The starting design was a nanobody (VHH) of 115 residues, set against a largely helical patch of a DUF7660 domain-containing protein from Nonomuraea glycinis. All structures and binding outcomes described here were predicted by computation, and none was measured.

Target sequence: MDLVTDTERIVTREDLANFVAALAAAADSPEVDEWENNNLPRFLDGLSGWLYGMRGYFVNQGLNEPEQPSWKLVGEMLAAATLYE

Starting design: QVQLQESGGGLVQPGGSLRLSCAASGSDISNNALGWYRQPPGKQREWVATITSEGSTNYADSVKGRFAISRDNAKNTVYLQMNDLKPEDTAVYYCNAYIGNRRSWGQGTQVTVSS

Predicted starting complex, target first:
């Protein structure tokens, strides 16, 4: 799957569910070897780290950090968690 | 590009204390969350503590009550005060800054707790 392209298509809760199902399938395939964070502890640590750095992510783009995540943002943080080192 | 440098590690007896420092250069880190991780011998790196830009702190259960993370934004530095050290605290300690789409990591400082 192409994580960047696939997160751009997320608008609804159902789009996110489909994305997460595809992410789960990728995790259960040889594709997972391309992830920096390819086991549950590393993935959750990557997600936590991305959340701690989220302010910087928005500020670096000249944007305000949202008070509530969109469905797309949830998909983006899950995709980022695979590679956040 | 921010660069992080840890210092303050060393050899200490059980029950002793150490204070680690992590100085940042190349960029101001006042608006970034900062953290400490450690890598015990033969094990994977594990989270120890994080401090937000607003000063909120969080700790791993194994160090809660014994370790204190703090920051001095004027000095662009994060600290880890480690009290009541135990042999299981032996590890290389790394600081990190949570910057945008990636973390910046220091090179690490060795802490050894041994009789």
């Amino acid at each position: 799957m192409d994580l960047v392209t696939d997160t751009e298509r997320i608008v609804t809760r159902e789009d996110l569910a489909n994305f997460v199902a595809a992410l789960a399938a990728a995790a259960d395939s040889p594709e997972v070897d391309e992830w920096e964070n390819n086991n549950l502890p590393r993935f959750l640590d990557g997600l936590s780290g991305w959340l701690y750095g989220m302010r910087g992510y928005f500020v670096n783009q000249g944007l305000n950090e949202p008070e509530q995540p969109s469905w797309k943002l949830v998909g983006e943080m899950l995709a980022a968690a695979t590679l956040y080192e | 590009q921010v660069q992080l440098q840890e210092s303050g590690g060393g050899l200490v007896q059980p029950g002793g204390s150490l204070r680690l420092s992590c100085a940042a250069s190349g960029s101001d880190i006042s608006n970034n969350a900062l953290g400490w991780y450690r890598q015990p011998p033969g094990k994977q790196r594990e989270w120890v503590a994080t401090i937000t830009s607003e000063g909120s702190t969080n700790y791993a259960d194994s160090v809660k009550g014994r370790f204190a993370i703090s920051r001095d934004n004027a000095k662009n530095t994060v600290y880890l005060q480690m009290n009541d050290l135990k042999p299981e605290d032996t590890a290389v300690y790394y600081c990190n800054a949570y910057i945008g789409n990636r973390r910046s990591w220091g090179q690490g400082t060795q802490v050894t707790v041994s009789s």

Residues are numbered sequentially along each chain, not by an antibody scheme. The binder's A33 in CDR1 and T50 and T52 in CDR2 packed on target Y52, while its E54 formed a salt bridge with target R55. In CDR3, Y98 lay against target G49 and Y52, and R103 paired with target D45 while resting on the target's terminal Y84 and E85. From the framework, Y37 hydrogen-bonded to target D45, and W105 to the backbone of target E85. This design served as the current lead, with each variant made from, and compared with, the lead of the moment.

Relative to the current lead, R103H was predicted to make the nanobody a far poorer binder. No reliable pose emerged to replace the arginine's contacts with target D45, Y84 and E85. Histidine is shorter and mostly uncharged, and probably could not sustain the salt bridge.

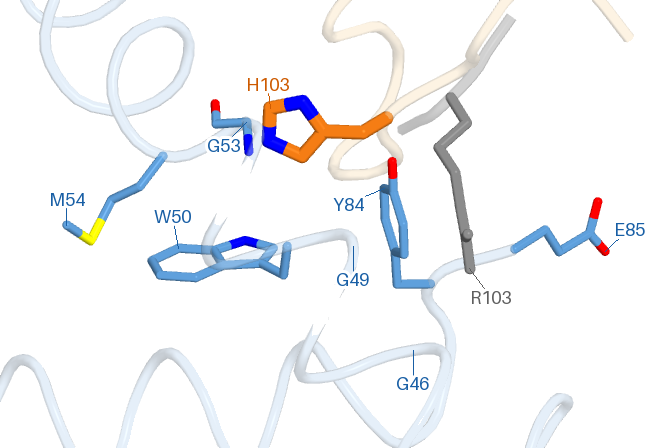
R103H near target G46, G49, W50, Y84 and E85, with the old side chain gray, the new one orange and target residues blue. Here and below, any dashes link polar atoms that lie close in one sampled model; a bond that most other predictions lack is treated as absent in the text.

T52Y with R102F conferred greatly diminished predicted binding. The binder's T52 had packed on target Y52, whereas R102 in CDR3 only grazed target Y84. With two aromatic rings introduced, the complex could not be modelled with confidence, and the blame could not be divided.

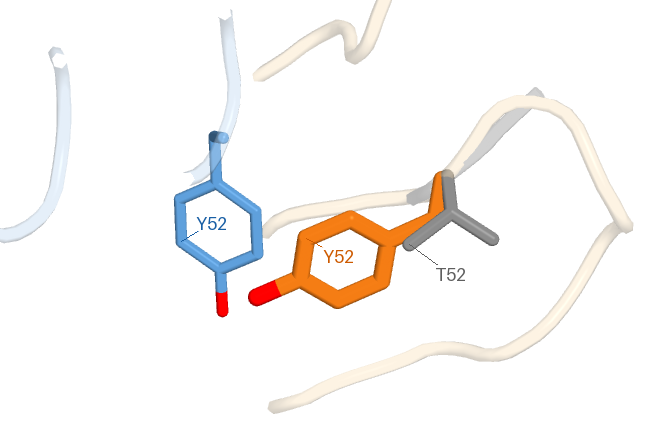
T52Y beside target Y52, with the variant laid onto the earlier pose.

R103G made the nanobody bind worse in the prediction. It adopted a different pose, in which the glycine merely brushed target W50, Y84 and E85. Removing the side chain removed its salt bridge to target D45, which may have helped to orient the binder.

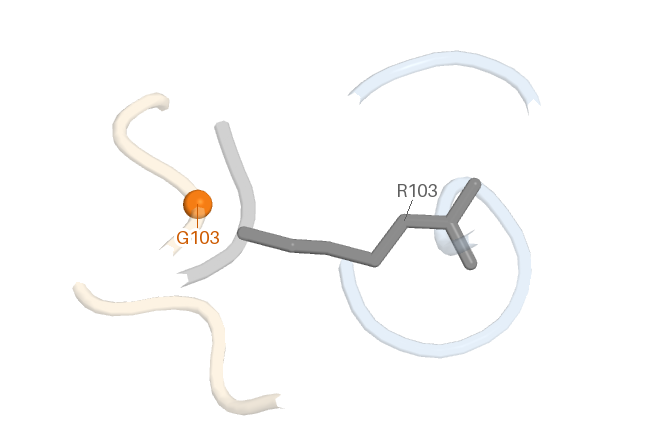
R103G, with the old binder laid onto the new pose and no target residue close enough to draw.

R103S was a probable impairment. The pose again changed, and the serine packed on target W50 instead of pairing with target D45. A small polar group seemed no replacement for a long, positively charged one.

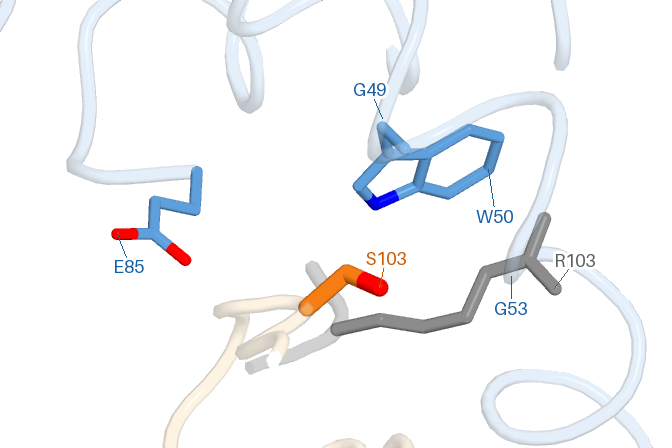
R103S near target G49, W50, G53 and E85, with the old binder laid onto the new pose.

The computed effect of T52S with N101F was a large reduction in binding. Serine removed a methyl group from the residue packing on target Y52, while phenylalanine replaced a CDR3 asparagine that had lightly touched target Y57 and Y84. No dependable pose was found, and either substitution could have been responsible.

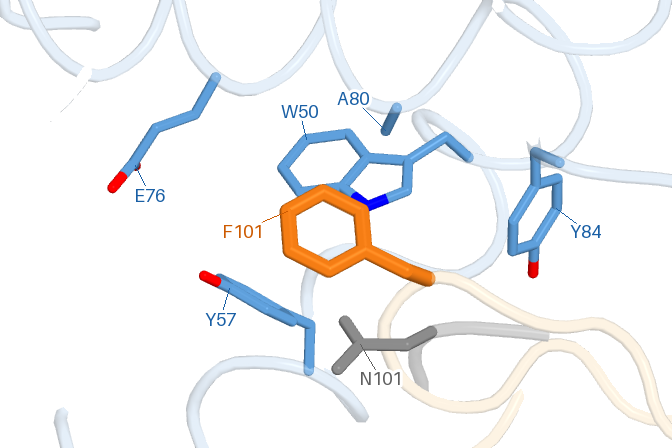
N101F near target W50, Y57, A80 and Y84.

With Y98K, the modelled association seemed to deteriorate sharply, leaving no trustworthy pose. The tyrosine had covered target G49 and Y52. A helical glycine exposes a flat stretch of backbone that suits a ring, and a flexible, charged lysine was presumably a poor match for it.

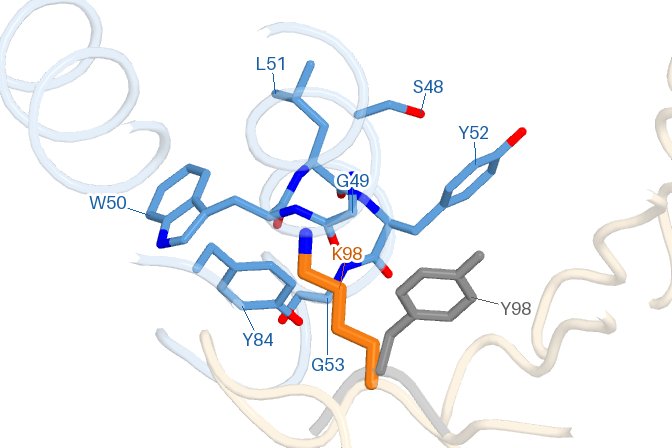
Y98K near target G49, Y52, G53 and Y84, with the variant laid onto the earlier pose.

T50F was predicted to give a much poorer binder than the current lead. The threonine had packed on target Y52, but the phenylalanine variant could not be placed with confidence. The space beside the target's ring may have been too tight for another.

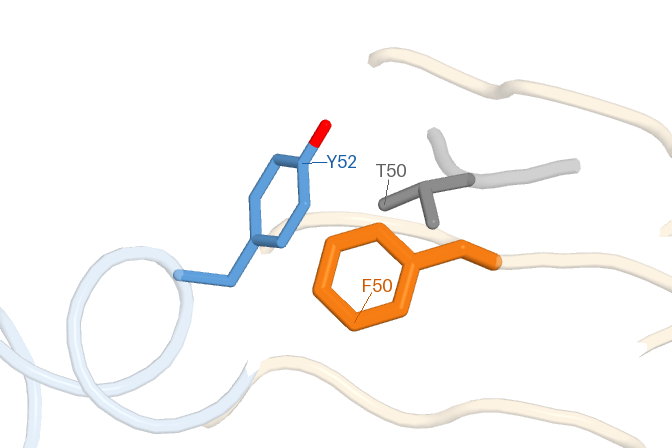
T50F beside target Y52.

Judged against the current lead, Y98W with N101P greatly diminished predicted binding. Tryptophan enlarged the ring over target G49 and Y52, and proline constrained the loop where asparagine had skimmed target Y57 and Y84. Without a convincing pose, the effects of bulk and rigidity could not be separated.

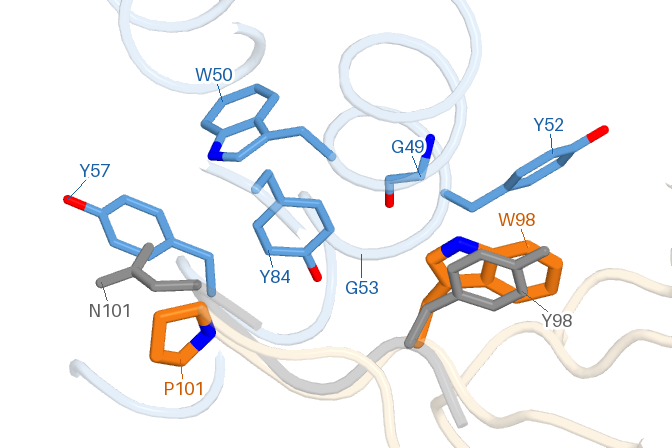
Y98W and N101P near target G49, Y52, Y57 and Y84.

Y98A was expected to make the nanobody bind worse. The alanine made only glancing contact with target G49, G53 and Y84, and the packing on target Y52 disappeared. A methyl group apparently covered too little of the helix.

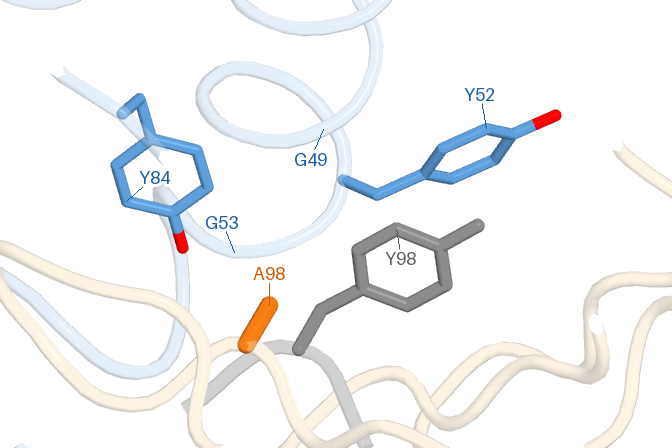
Y98A near target G49, Y52, G53 and Y84.

T50I was a likely impairment. Isoleucine packed on target Y52 just as threonine had, so the contacts did not explain the decline. Together with T50F, it suggested that larger, purely hydrophobic side chains were unwelcome here.

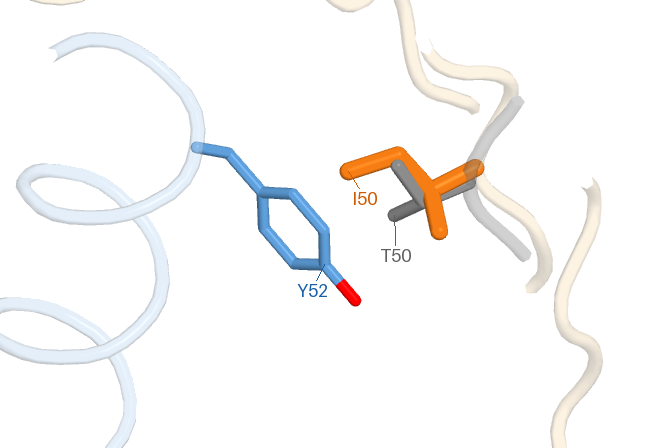
T50I beside target Y52.

The predicted effect of R102G on binding was an improvement, and this variant became the current lead. Where the arginine had scarcely reached target Y84, the glycine made a backbone hydrogen bond to it, as did the binder's I99. Framework R45 gained a salt bridge with target E85, and R103 a hydrogen bond to the backbone of target D45, although W105 lost its bond to target E85. Glycine's conformational freedom may have let CDR3 settle around the end of the target chain.

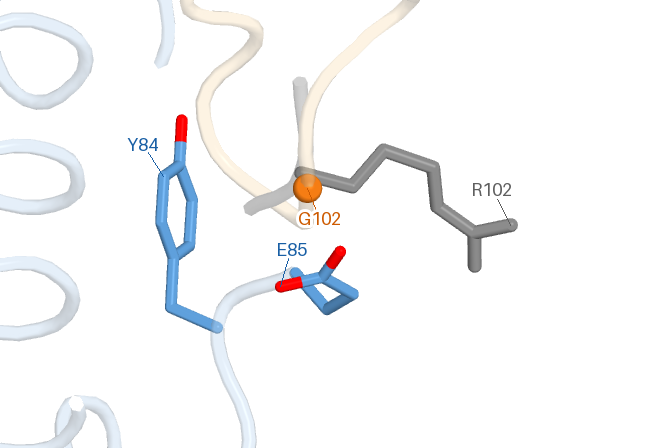
R102G near target Y84 and E85.

With E54W and R103H, the computed association seemed to deteriorate severely, and no credible pose remained. The substitutions removed the binder's charged partners for target R55 and D45, respectively. R103H alone had been very damaging in the starting design and might have sufficed here, leaving the effect of E54W unknown.

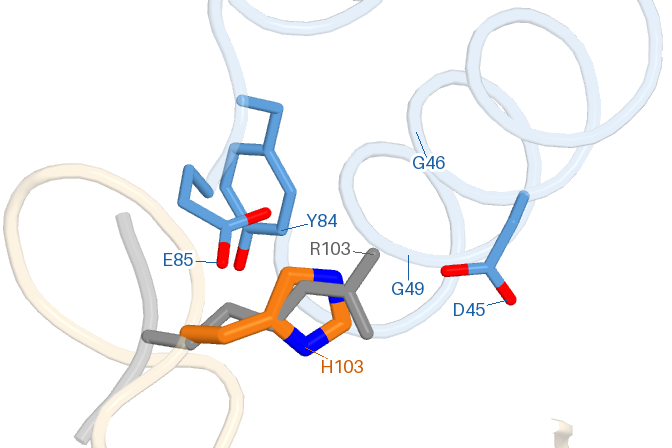
R103H near target D45, Y84 and E85, with the variant laid onto the earlier pose.

Relative to the current lead, N58Y with G102V made a far poorer predicted binder. In CDR2, the new tyrosine packed on target Y52, which the asparagine had hardly touched, but the valine lost the glycine's backbone bond to target Y84. The binder's R45 also lost its salt bridge with target E85, while W105 regained a hydrogen bond there and added packing. Disturbance of CDR3 was a plausible cause, though this pair alone could not establish it.

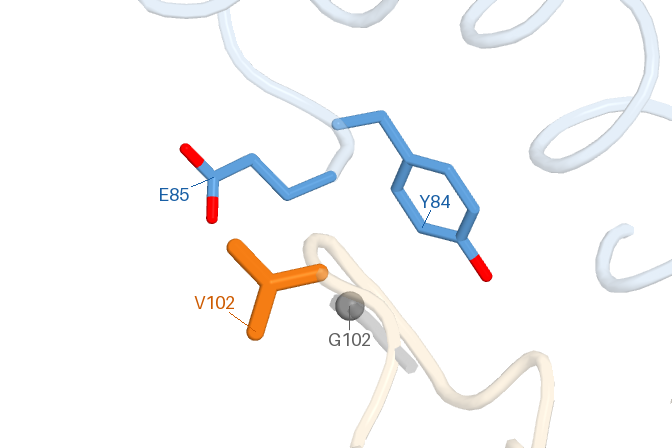
G102V near target Y84 and E85.

Y98T conferred greatly diminished binding in the model. The packing on target G49 and Y52 gave way to an unresolved pose. Threonine retained a hydroxyl but no ring, consistent with a need for tyrosine's particular shape.

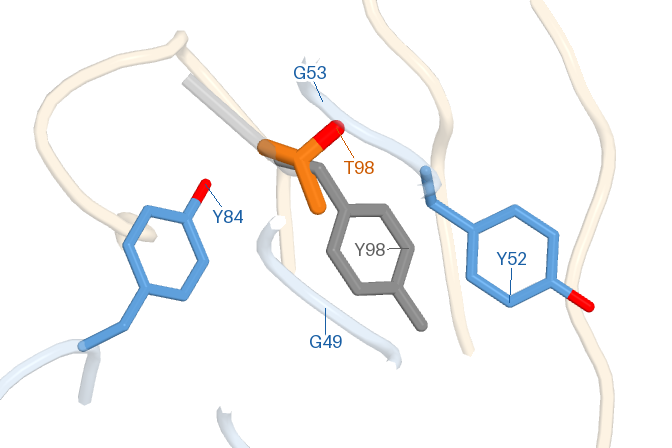
Y98T near target G49, Y52, G53 and Y84.

R103A was predicted to make the nanobody bind far worse, again without a reliable pose. The arginine had by then held target D45 through both a salt bridge and a bond to its backbone, besides packing on target Y84 and E85. Alanine offered neither the charge nor the reach for this.

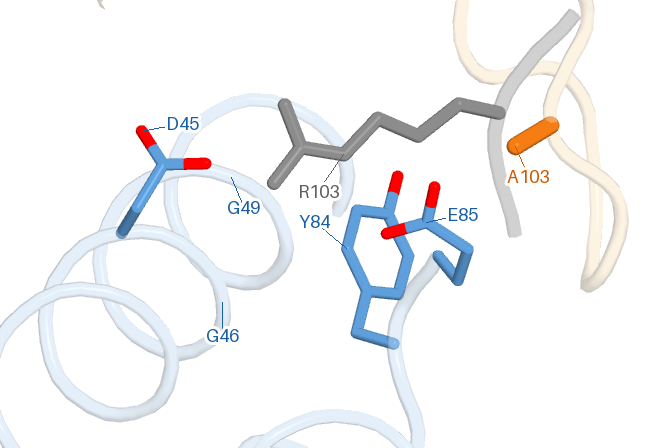
R103A near target D45, Y84 and E85, with the variant laid onto the earlier pose.

I99L was a probable improvement, and joined R102G in the current lead. This CDR3 residue made the same backbone hydrogen bond to target Y84 before and after, so the contacts left the gain unexplained. Leucine, which branches farther from the backbone, may have suited the loop's conformation better.

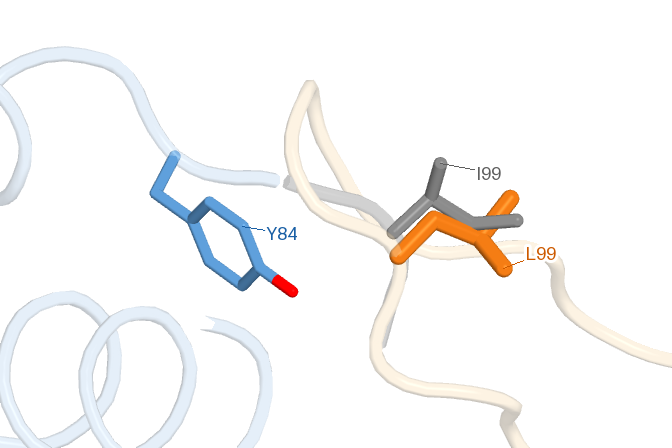
I99L beside target Y84.

The computed effect of G102V on its own was a large reduction in binding. The valine kept the backbone bond to target Y84, but the binder's L99 lost its own, R103 lost its bond to the backbone of target D45, and R45 parted from target E85. New contacts from the binder's G100 to target G53 and from W105 to target E85 did not compensate. A branched residue at 102 seemed to unsettle the surrounding loop, which could also account for its earlier pairing with N58Y.

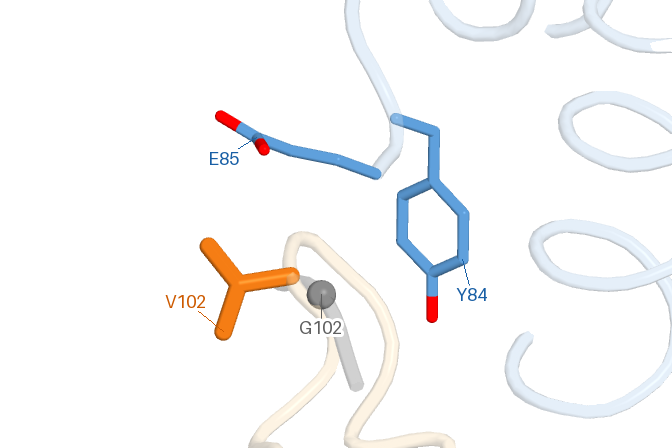
G102V near target Y84 and E85.

With S53R and G100A, the predicted association seemed to improve, and both were carried forward. In CDR2, the serine's hydrogen bond to target R55 gave way to arginine packing against it, despite their like charges. In CDR3, the alanine packed on target G56, where glycine had only brushed the surface. The binder's R103 and W105 gained hydrogen bonds to the backbone of target E85, while its R45 and E54 lost their salt bridges and T52 its packing on target Y52. Closer packing may have outweighed these losses, but neither substitution could be credited alone.

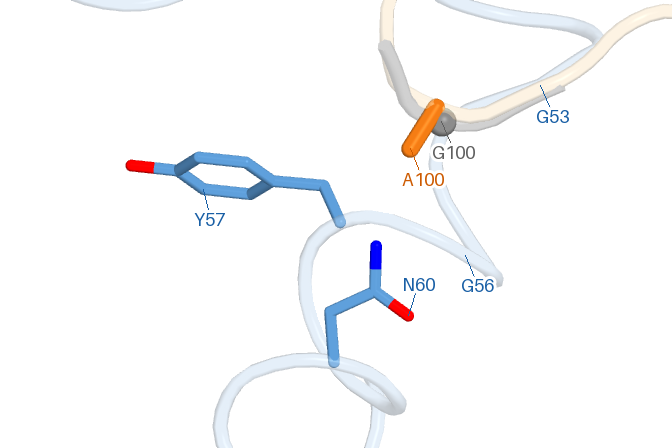
G100A near target G53, G56, Y57 and N60.

The best design overall therefore carried S53R, I99L, G100A and R102G. It had a confidently modelled interface and was predicted to bind far better than the starting design.

Final design: QVQLQESGGGLVQPGGSLRLSCAASGSDISNNALGWYRQPPGKQREWVATITREGSTNYADSVKGRFAISRDNAKNTVYLQMNDLKPEDTAVYYCNAYLANGRSWGQGTQVTVSS

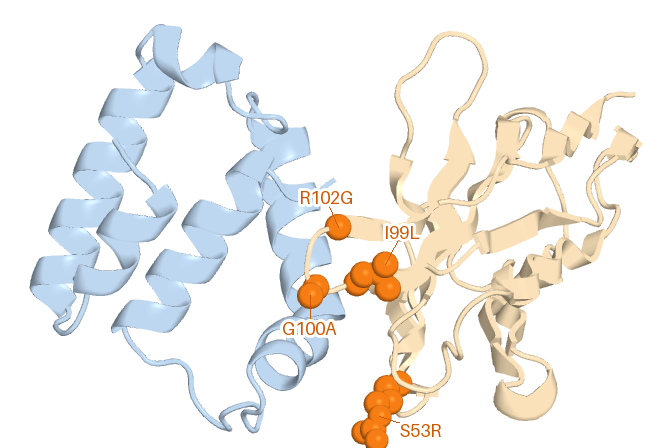
The final complex, with the target pale blue, the binder pale orange and the side chains that differ from the start as orange spheres.

For this target, the predictions favored a long, positive arginine at binder position 103, linking target D45 with Y84 and E85, and a tyrosine at 98, lying over target G49 and Y52. Every replacement tried at either position fared worse. They also favored a compact threonine at 50 against target Y52, and glycine at 102 with leucine at 99, both bonding through their backbones to target Y84. Alanine at 100 and arginine at 53, packing on target G56 and R55, were supported only as a pair. The binder's N31, A33, Y37 and W105 completed the interface but were never varied, and the salt bridges from its R45 and E54 appeared dispensable. The predictions argued against shortening or neutralizing residue 103, removing the ring at 98, adding hydrophobic bulk at 50 and placing a branched valine at 102.